Mutating a minibinder against a YCII-related domain-containing protein

An arginine, with its long aliphatic stem and positively charged tip, can offer a partner both a packing surface and a salt bridge. This residue recurred along the helix that, with a neighbouring strand and loop, made up most of the site on the target, a YCII-related domain-containing protein.

The target sequence was: MKFLCQVWLDETVMQALSEAERRTLDRQSLAYDRELAERGHLVLASPLAAPETGLTLRVRNGELSTTDGPFAETREHLGGFLLLETRDLSEAVQIASRVPIARYGSIEVRALTDIPVHDGPETDHAAGGAALPLEGR

The starting binder, a helical protein of 74 residues, was: MDLREEIYDYFDRVDERGFIDPIARNYYEGRKSLILAMIENNADEDEIRSSFDSMMEILEEIFEEEEEAQAAAQ

Here is the predicted structure of the unmutated complex.
């Protein structure tokens, strides 16, 4: 099963780290990500750019509106993510609890849904005998 | 050399070198994105220098490890 782990960081706590502490944290994070990849648990992980560099957009009645920054203004900001492959939520939580940066923020763990994918071309739900592709050529 | 030119030149060299370890590559791409955003937002030059130097220290350790591993395989 796949789980999205969102890493939320407290900027005040992060800014209190010395440069040496930051480098140690980076080394520990690299080593842990390598361990997870070797064990087949790491699908993808990435830090995110600063939240103020992002945009929140909304479309209503064909009208686009944008706001600088993240959707929600919170004490912690979203600093990165991991996408894990694990057996269940319990294993995902155990793995997430060992992420080195977790002690400086919060990790939100949530399963990806199993979205049905068309592996077979003509066995869809529409009607028996419909042969047309999904995009309606 | 201007700090921005030094940083851009370093990024070009790292991009050309590449990485053996995809985890190390992801680390680099994340730090590169952060530093480029600091430059774009005209952050204080001392802060940009500090962030850049910190990333370089980690990358040079990674590069040394990769080179040692290749030498040992001969």
């Amino acid at each position: 099963m796949k789980f999205l782990c969102q890493v939320w960081l407290d900027e005040t706590v992060m800014q209190a780290l010395s440069e040496a502490e930051r480098r140690t944290l980076d080394r520990q994070s690299l080593a842990y990500d390598r361990e997870l990849a070797e064990r087949g648990h790491l699908v993808l992980a990435s830090p995110l750019a600063a939240p103020e560099t992002g945009l929140t957009l909304r479309v209503r009645n064909g009208e686009l509106s944008t706001t600088d920054g993240p959707f929600a203004e919170t004490r912690e900001h979203l600093g990165g993510f991991l996408l894990l492959e694990t057996r269940d939520l319990s294993e995902a939580v155990q793995i997430a609890s060992r992420v080195p940066i977790a002690r400086y923020g919060s990790i939100e763990v949530r399963a990806l849904t199993d979205i049905p994918v068309h592996d077979g071309p003509e066995t869809d739900h529409a009607a028996g005998g419909a042969a047309l592709p999904l995009e309606g050529r | 050399m201007d700090l921005r030119e030094e940083i851009y030149d370093y990024f070009d060299r790292v991009d050309e070198r590449g990485f053996i370890d995809p985890i190390a590559r992801n680390y680099y791409e994340g730090r590169k994105s952060l530093i480029l955003a600091m430059i774009e937002n005209n952050a204080d030059e001392d802060e940009i220098r500090s962030s850049f130097d910190s990333m370089m220290e980690i990358l040079e350790e990674i590069f040394e490890e990769e080179e040692e591993a290749q030498a040992a395989a001969q």

Nothing here was measured: the structures were predicted, and every judgement of binding was inferred from them. The binder faced the target with its second and third helices. Each design was made by mutating the best one so far, called the template.

The first design carried Asp53Asn, at a position in the binder's third helix with no stable target contact. It was predicted to bind better and became the template. Asn53 only grazed target Glu19, while binder Asn26 gained a hydrogen bond to the backbone of target Ala45 and binder Arg31 came near target Arg22. Removing a negative charge near Glu19 may have eased repulsion.

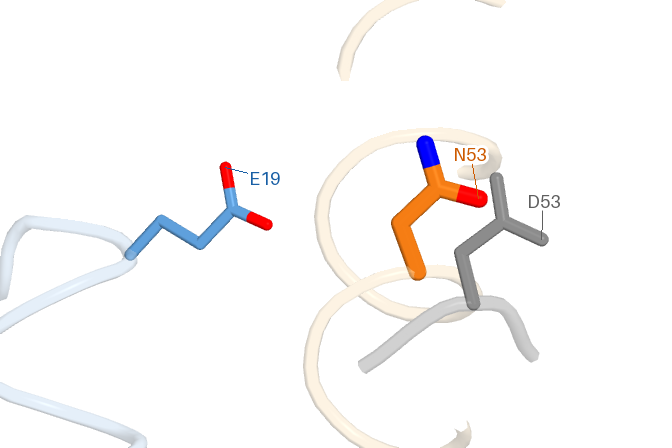
Asp53Asn is shown with target Glu19, the old side chain in gray, the new one in orange and the target residue in blue. Here and below, any dashes link polar atoms that lie close in one sampled model; the description keeps to bonds found in a majority of the models.

Ile23Val shortened a second-helix residue that lay against target Asp33, Arg34 and Leu42. This design was predicted to bind worse and was set aside. Valine kept Asp33 and Arg34 but no longer reached Leu42, so lost hydrophobic contact was the likely cost.

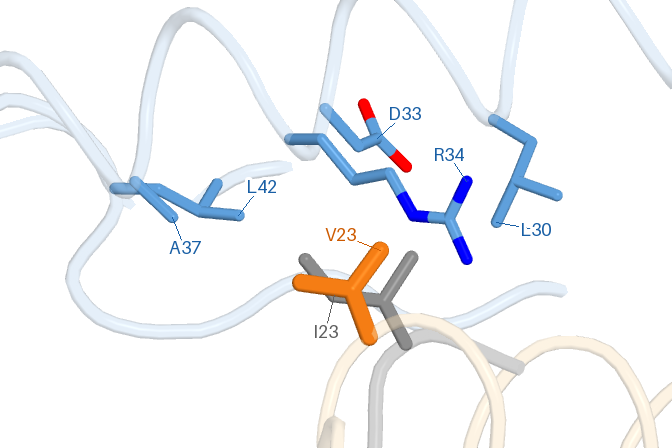
Ile23Val is shown with target Leu30, Asp33, Arg34, Ala37 and Leu42.

Gly30Met/Ser33Tyr enlarged two second-helix residues, a glycine that skimmed target Pro47 and a serine that rested on target Ala49. The pair was predicted to bind far worse, and the template stood. Methionine met Pro47 and tyrosine met Ala49. Their bulk may have hindered the helix's close approach, although neither mutation was tested alone.

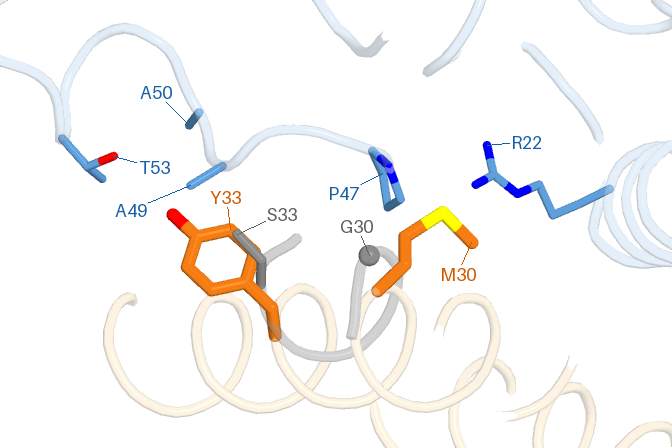
Gly30Met/Ser33Tyr is shown with target Arg22, Pro47, Ala49, Ala50 and Thr53.

In the third helix, Glu57Arg reversed a charge that formed salt bridges with target Arg23 and Arg27. Predicted to bind far worse, the design was dropped. The new arginine still lay against Arg23, but the bridges were gone, and repulsion had probably replaced attraction.

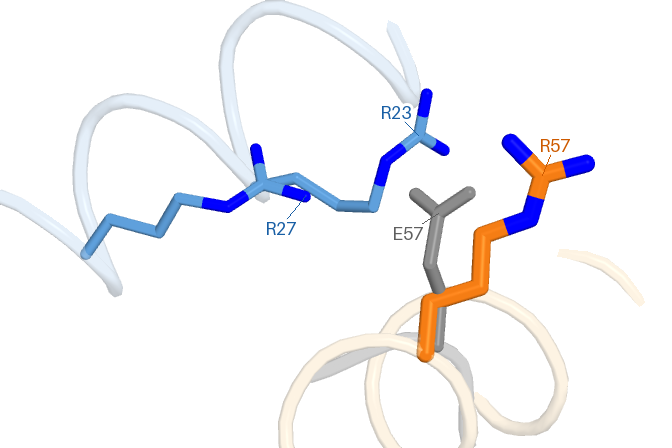
Glu57Arg is shown with target Arg23 and Arg27.

Arg31Gln/Ala37Val changed the binder arginine near target Arg22 and a second-helix alanine that brushed target Ala50. The design was predicted to bind about as well as the template, which was retained. Gln31 had no lasting partner, and binder Val37 settled against target Ala49 and Thr53. Binder Ile23 also reached target Ala37, and binder Leu34 reached target Pro47 and Ala49, yet the added packing brought no evident net benefit.

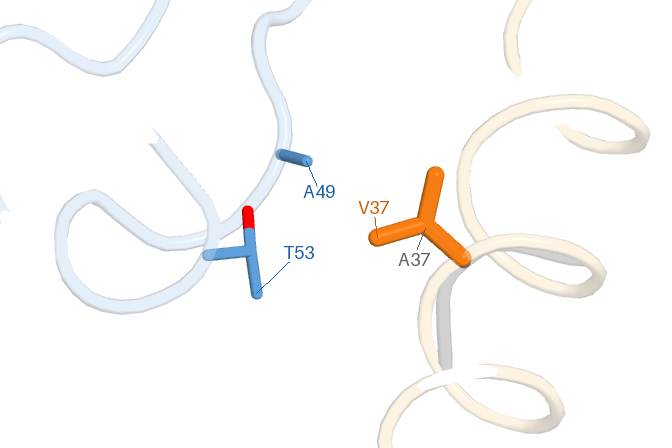
Ala37Val is shown with target Ala49 and Thr53, with the old binder laid onto the new pose.

The next design was Arg31Glu/Ile58Met/Glu61Asp. Binder Arg31 had been near target Arg22, while in the third helix Ile58 had touched target Arg23, Asp26 and Arg27, and Glu61 had paired with that same Arg27. It was predicted to bind far worse and was discarded. The binder could not be placed reliably, so no new contacts could be read and no single mutation blamed.

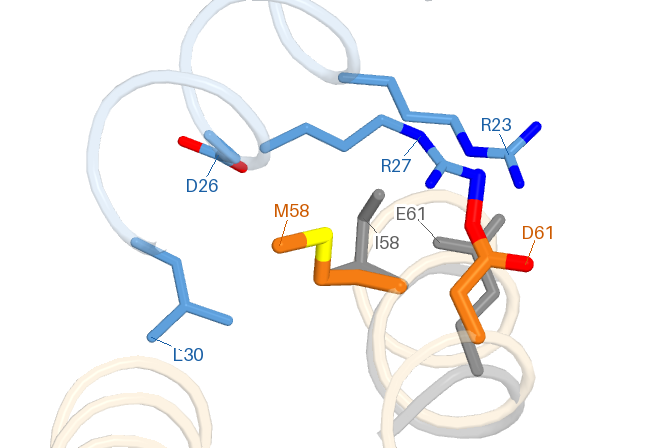
Ile58Met and Glu61Asp are shown with target Arg23, Asp26, Arg27 and Leu30.

Glu57Ser put a small neutral residue in place of the glutamate bridging target Arg23 and Arg27. The result was predicted to bind worse and was not kept. Serine touched Arg23 without forming a salt bridge. The loss was milder than with arginine, as expected if charge mattered here.

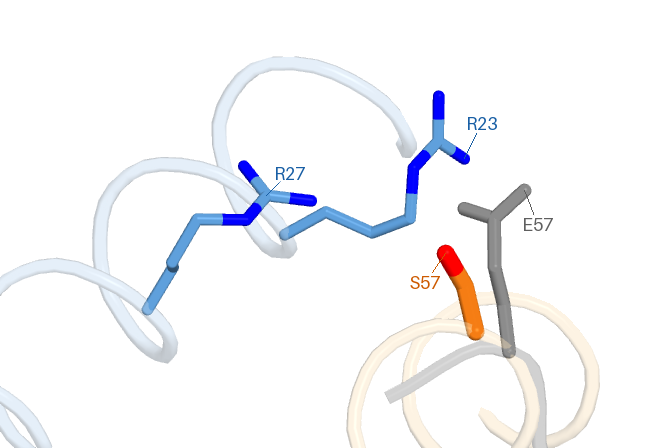
Glu57Ser is shown with target Arg23 and Arg27.

Ala37Val was then made alone, at the binder alanine that lightly touched target Ala50. Predicted binding was essentially unchanged, and so was the template. Valine again met target Ala49 and Thr53, suggesting that this edge of the site had room for a larger group but gave little in return.

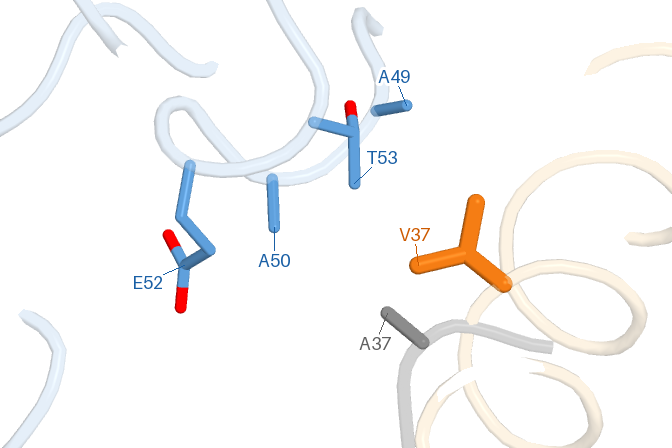
Ala37Val is shown with target Ala49, Ala50, Glu52 and Thr53.

Glu65Gln neutralized a third-helix residue paired with target Arg34. This design was predicted to bind much as before and was not adopted. Glutamine kept only a glancing contact with Arg34. The salt bridge seemed dispensable, perhaps because binder Asp21 could also pair with that arginine.

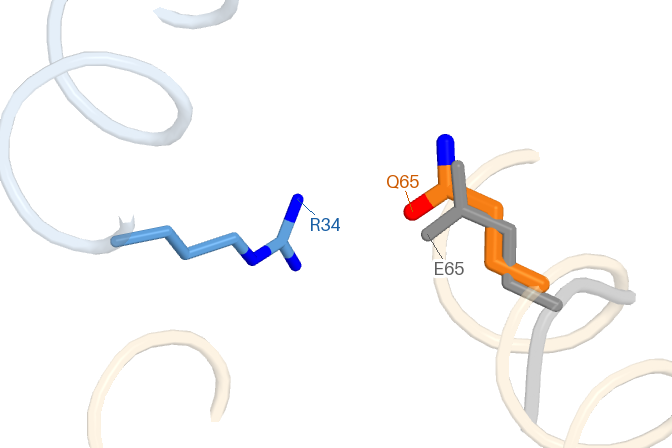
Glu65Gln is shown with target Arg34.

Tyr27Leu removed a second-helix ring that lay on target Asp26 and Leu30 and hydrogen-bonded to the aspartate. The leucine design was predicted to bind worse, so tyrosine stayed. Leucine touched only Asp26, without the hydrogen bond. Binder Ile23 and Ile62 took up contact with Leu30, while binder Glu57 lost its bridge to target Arg27 and neared target Glu19. The missing hydrogen bond and these shifts may each have contributed.

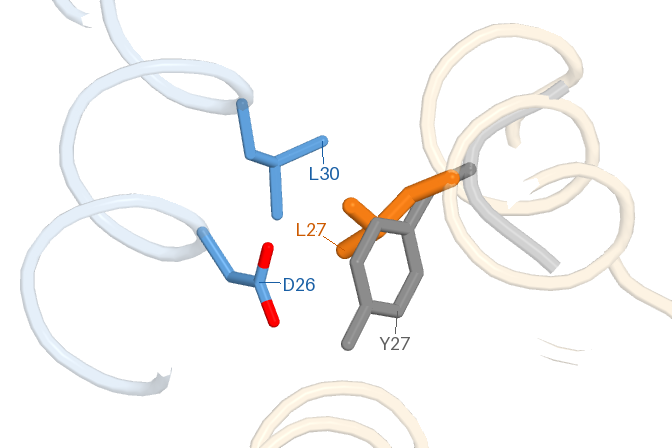
Tyr27Leu is shown with target Asp26 and Leu30.

Glu57Asp kept the charge that engaged target Arg23 and Arg27 but shortened the side chain. It was predicted to bind worse and was left behind. Aspartate held Arg23, lost Arg27 and sat near the like charge of target Glu19, which suggested that placement of the charge also counted in this template.

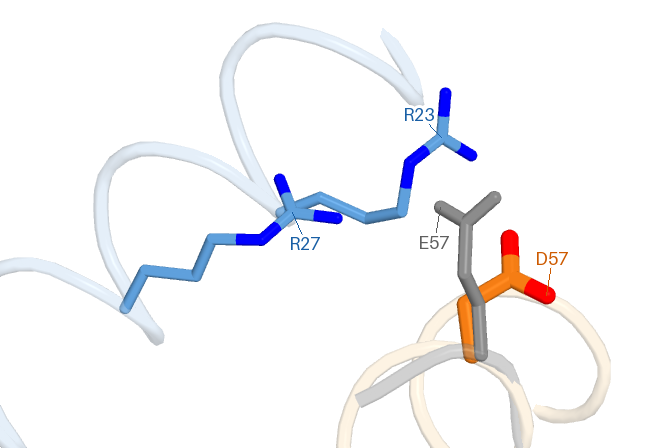
Glu57Asp is shown with target Arg23 and Arg27.

One helical turn along, Glu61Arg replaced another binder glutamate paired with target Arg27. The design was predicted to bind far worse and was rejected. No dependable arrangement of the complex emerged, though a positive charge facing Arg27 was a plausible cause.

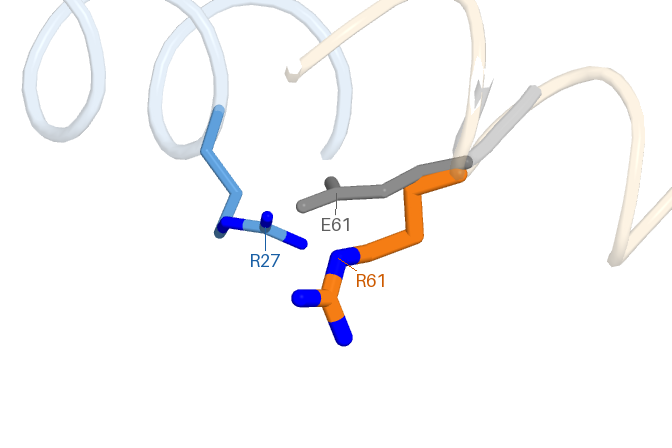
Glu61Arg is shown with target Arg27.

Arg31Asn/Glu57Gln/Glu65Trp removed three binder charges: the first near target Arg22, the second paired with target Arg23 and Arg27, and the third paired with target Arg34. The combination was predicted to bind far worse, leaving the template in place. Asn31 and Trp65 made no persistent contact, while Gln57 lay against Arg23 and hydrogen-bonded to it. Lost salt bridges probably contributed, but the mutations' effects could not be separated.

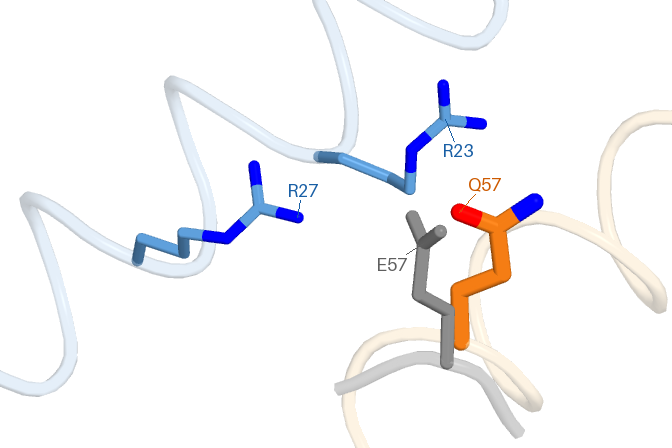
Glu57Gln is shown with target Arg23 and Arg27.

Ser54Val altered a third-helix serine that sat against target Glu19 and Arg23. This design was predicted to bind better and took over as the template. Valine kept those neighbours and added target Arg22, which was no longer close to binder Arg31. Its methyl groups probably suited the aliphatic stems of these charged target residues.

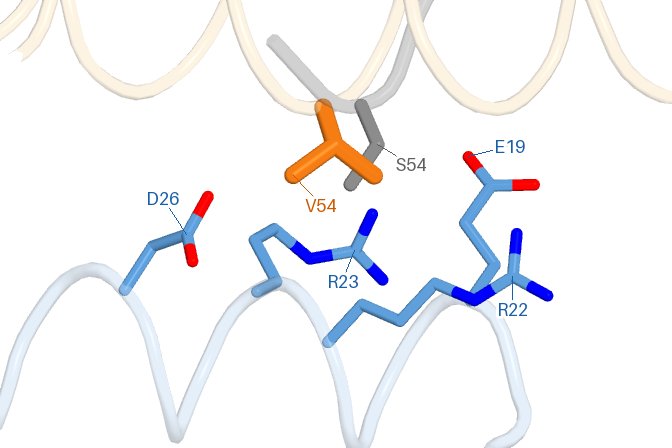
Ser54Val is shown with target Glu19, Arg22, Arg23 and Asp26.

Glu57Asp was repeated on the new template, where the glutamate still bridged target Arg23 and Arg27. This time the design was predicted to bind about equally well, and it was not carried forward. Aspartate again paired only with Arg23, and binder Asn41 lost a hydrogen bond to target Glu52. The earlier approach to target Glu19 was absent, which might explain why the shorter acid was tolerated beside Val54.

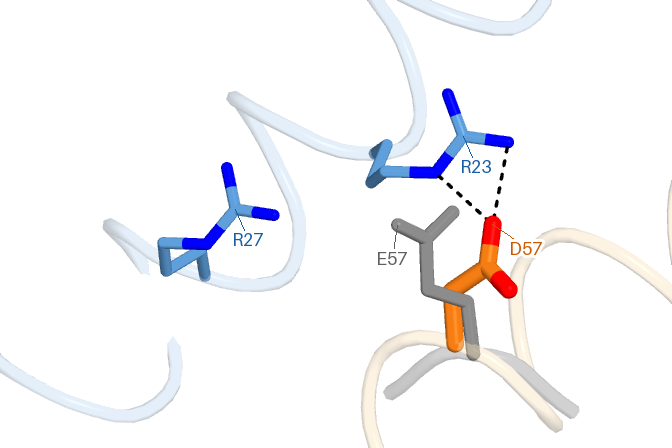
Glu57Asp is shown with target Arg23 and Arg27.

Asn26Gln/Leu34Val changed the second-helix asparagine bonded to the backbone of target Ala45 and a leucine that scarcely reached target Ala50. Predicted to bind better, it became the template. Gln26 preserved the hydrogen bond and also pressed against Ala45, while Val34 met target Pro47. Binder Ile23 gained target Ala37, and binder Asn41 traded its bond with target Glu52 for contact with Thr53. A closer fit along the target strand was a likely reason, with neither mutation's share known.

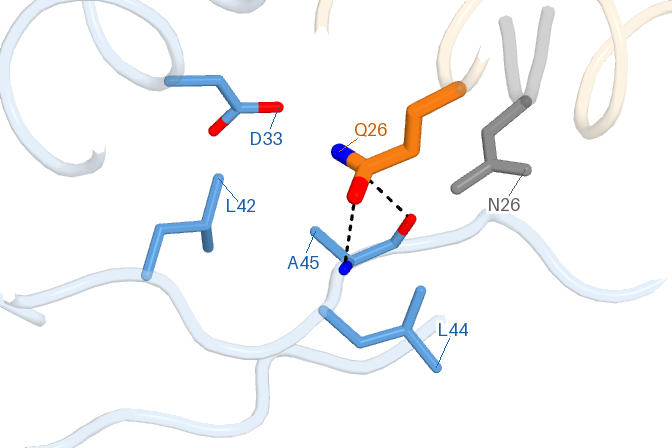
Asn26Gln is shown with target Asp33, Leu42, Leu44 and Ala45.

Ile23Val/Asn41His/Glu57Asp followed. In this template, binder Ile23 touched target Asp33, Arg34 and Ala37, binder Asn41 touched target Thr53, and binder Glu57 paired only with target Arg23. The design was predicted to bind better, and all three mutations entered the template. Val23 gave up Ala37, while His41 and Asp57 kept their predecessors' partners, so the contacts did not explain the gain. The shortenings may have cost less now because the contacts with target Leu42 and Arg27 that they had once broken were already absent.

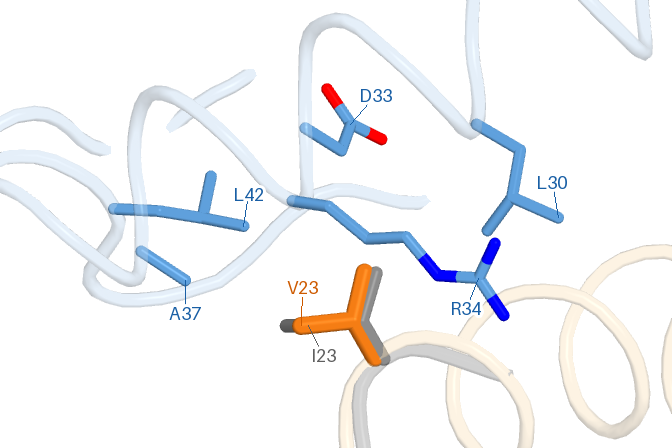
Ile23Val is shown with target Leu30, Asp33, Arg34, Ala37 and Leu42.

Val54Ser/Asp57Glu restored two starting residues, replacing the valine against target Glu19, Arg22 and Arg23 and the aspartate paired with Arg23. It was predicted to bind worse, and the template held. Serine touched only Arg23, whereas glutamate regained the bridge to target Arg27. Since the two acids had performed alike beside Val54, lost valine packing was the likelier cause.

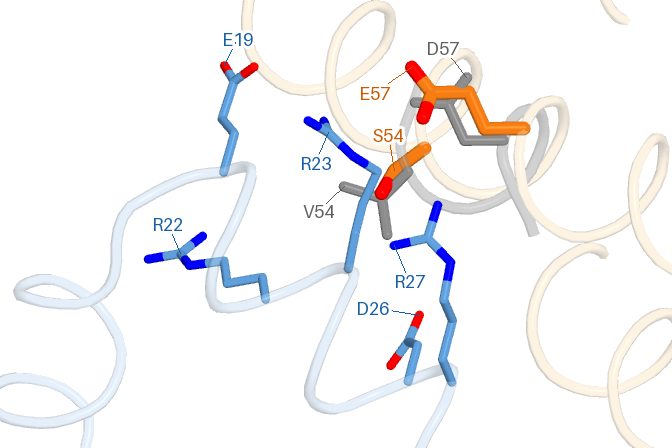
Val54Ser/Asp57Glu is shown with target Glu19, Arg22, Arg23, Asp26 and Arg27.

Gly30Ala added a methyl group where the binder only skimmed target Ser46 and Pro47. The design was predicted to bind worse and was not retained. Alanine pressed on Pro47, and binder Gln26 lost its packing against target Ala45. Even a small side chain may have propped the helix away from the strand, consistent with the earlier design containing methionine here.

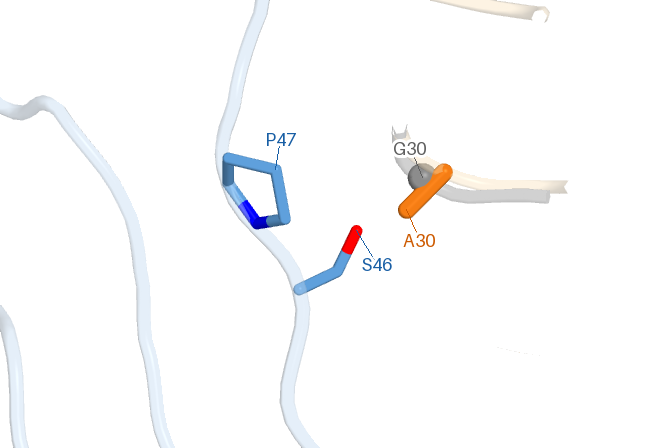
Gly30Ala is shown with target Ser46 and Pro47.

The best design overall carried Ile23Val/Asn26Gln/Leu34Val/Asn41His/Asp53Asn/Ser54Val/Glu57Asp. It was predicted to bind far better than the starting binder, and its interface was modelled with confidence.

Its sequence was: MDLREEIYDYFDRVDERGFIDPVARQYYEGRKSVILAMIEHNADEDEIRSSFNVMMDILEEIFEEEEEAQAAAQ

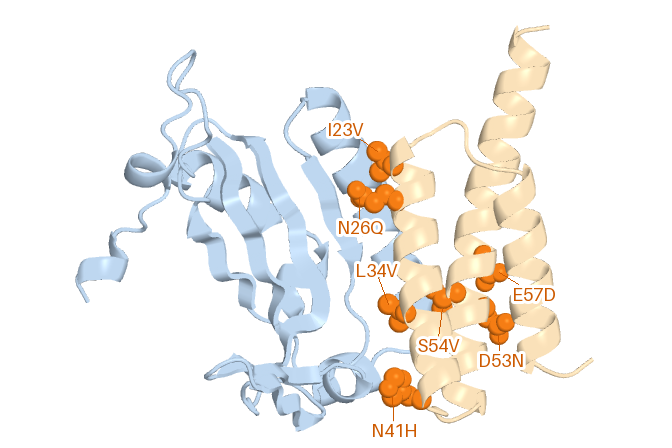
The final complex is shown with the target in pale blue, the binder in pale orange and side chains that differ from the start as orange spheres.

Taken together, the predictions favored acidic residues at binder positions 57 and 61, facing target Arg23 and Arg27. Arginine at either position was strongly disfavored, and aspartate matched glutamate at 57 only once Val54 was present. They also favored that valine against the stems of target Glu19, Arg22 and Arg23, and neutral asparagine over aspartate at binder position 53. The charge at binder position 65 mattered little.

On the binder's second helix, the predictions favored Tyr27, hydrogen-bonded to target Asp26, and Gly30, leaving room for target Pro47. Binder Gln26 and Val34, lying along the target strand, were supported as a pair, and binder Val23 and His41 only in combination with Asp57. The changes to avoid were positive charge opposite target Arg23 and Arg27, loss of the binder's acid at 57 or tyrosine at 27, and added bulk where its helix passed over the target proline.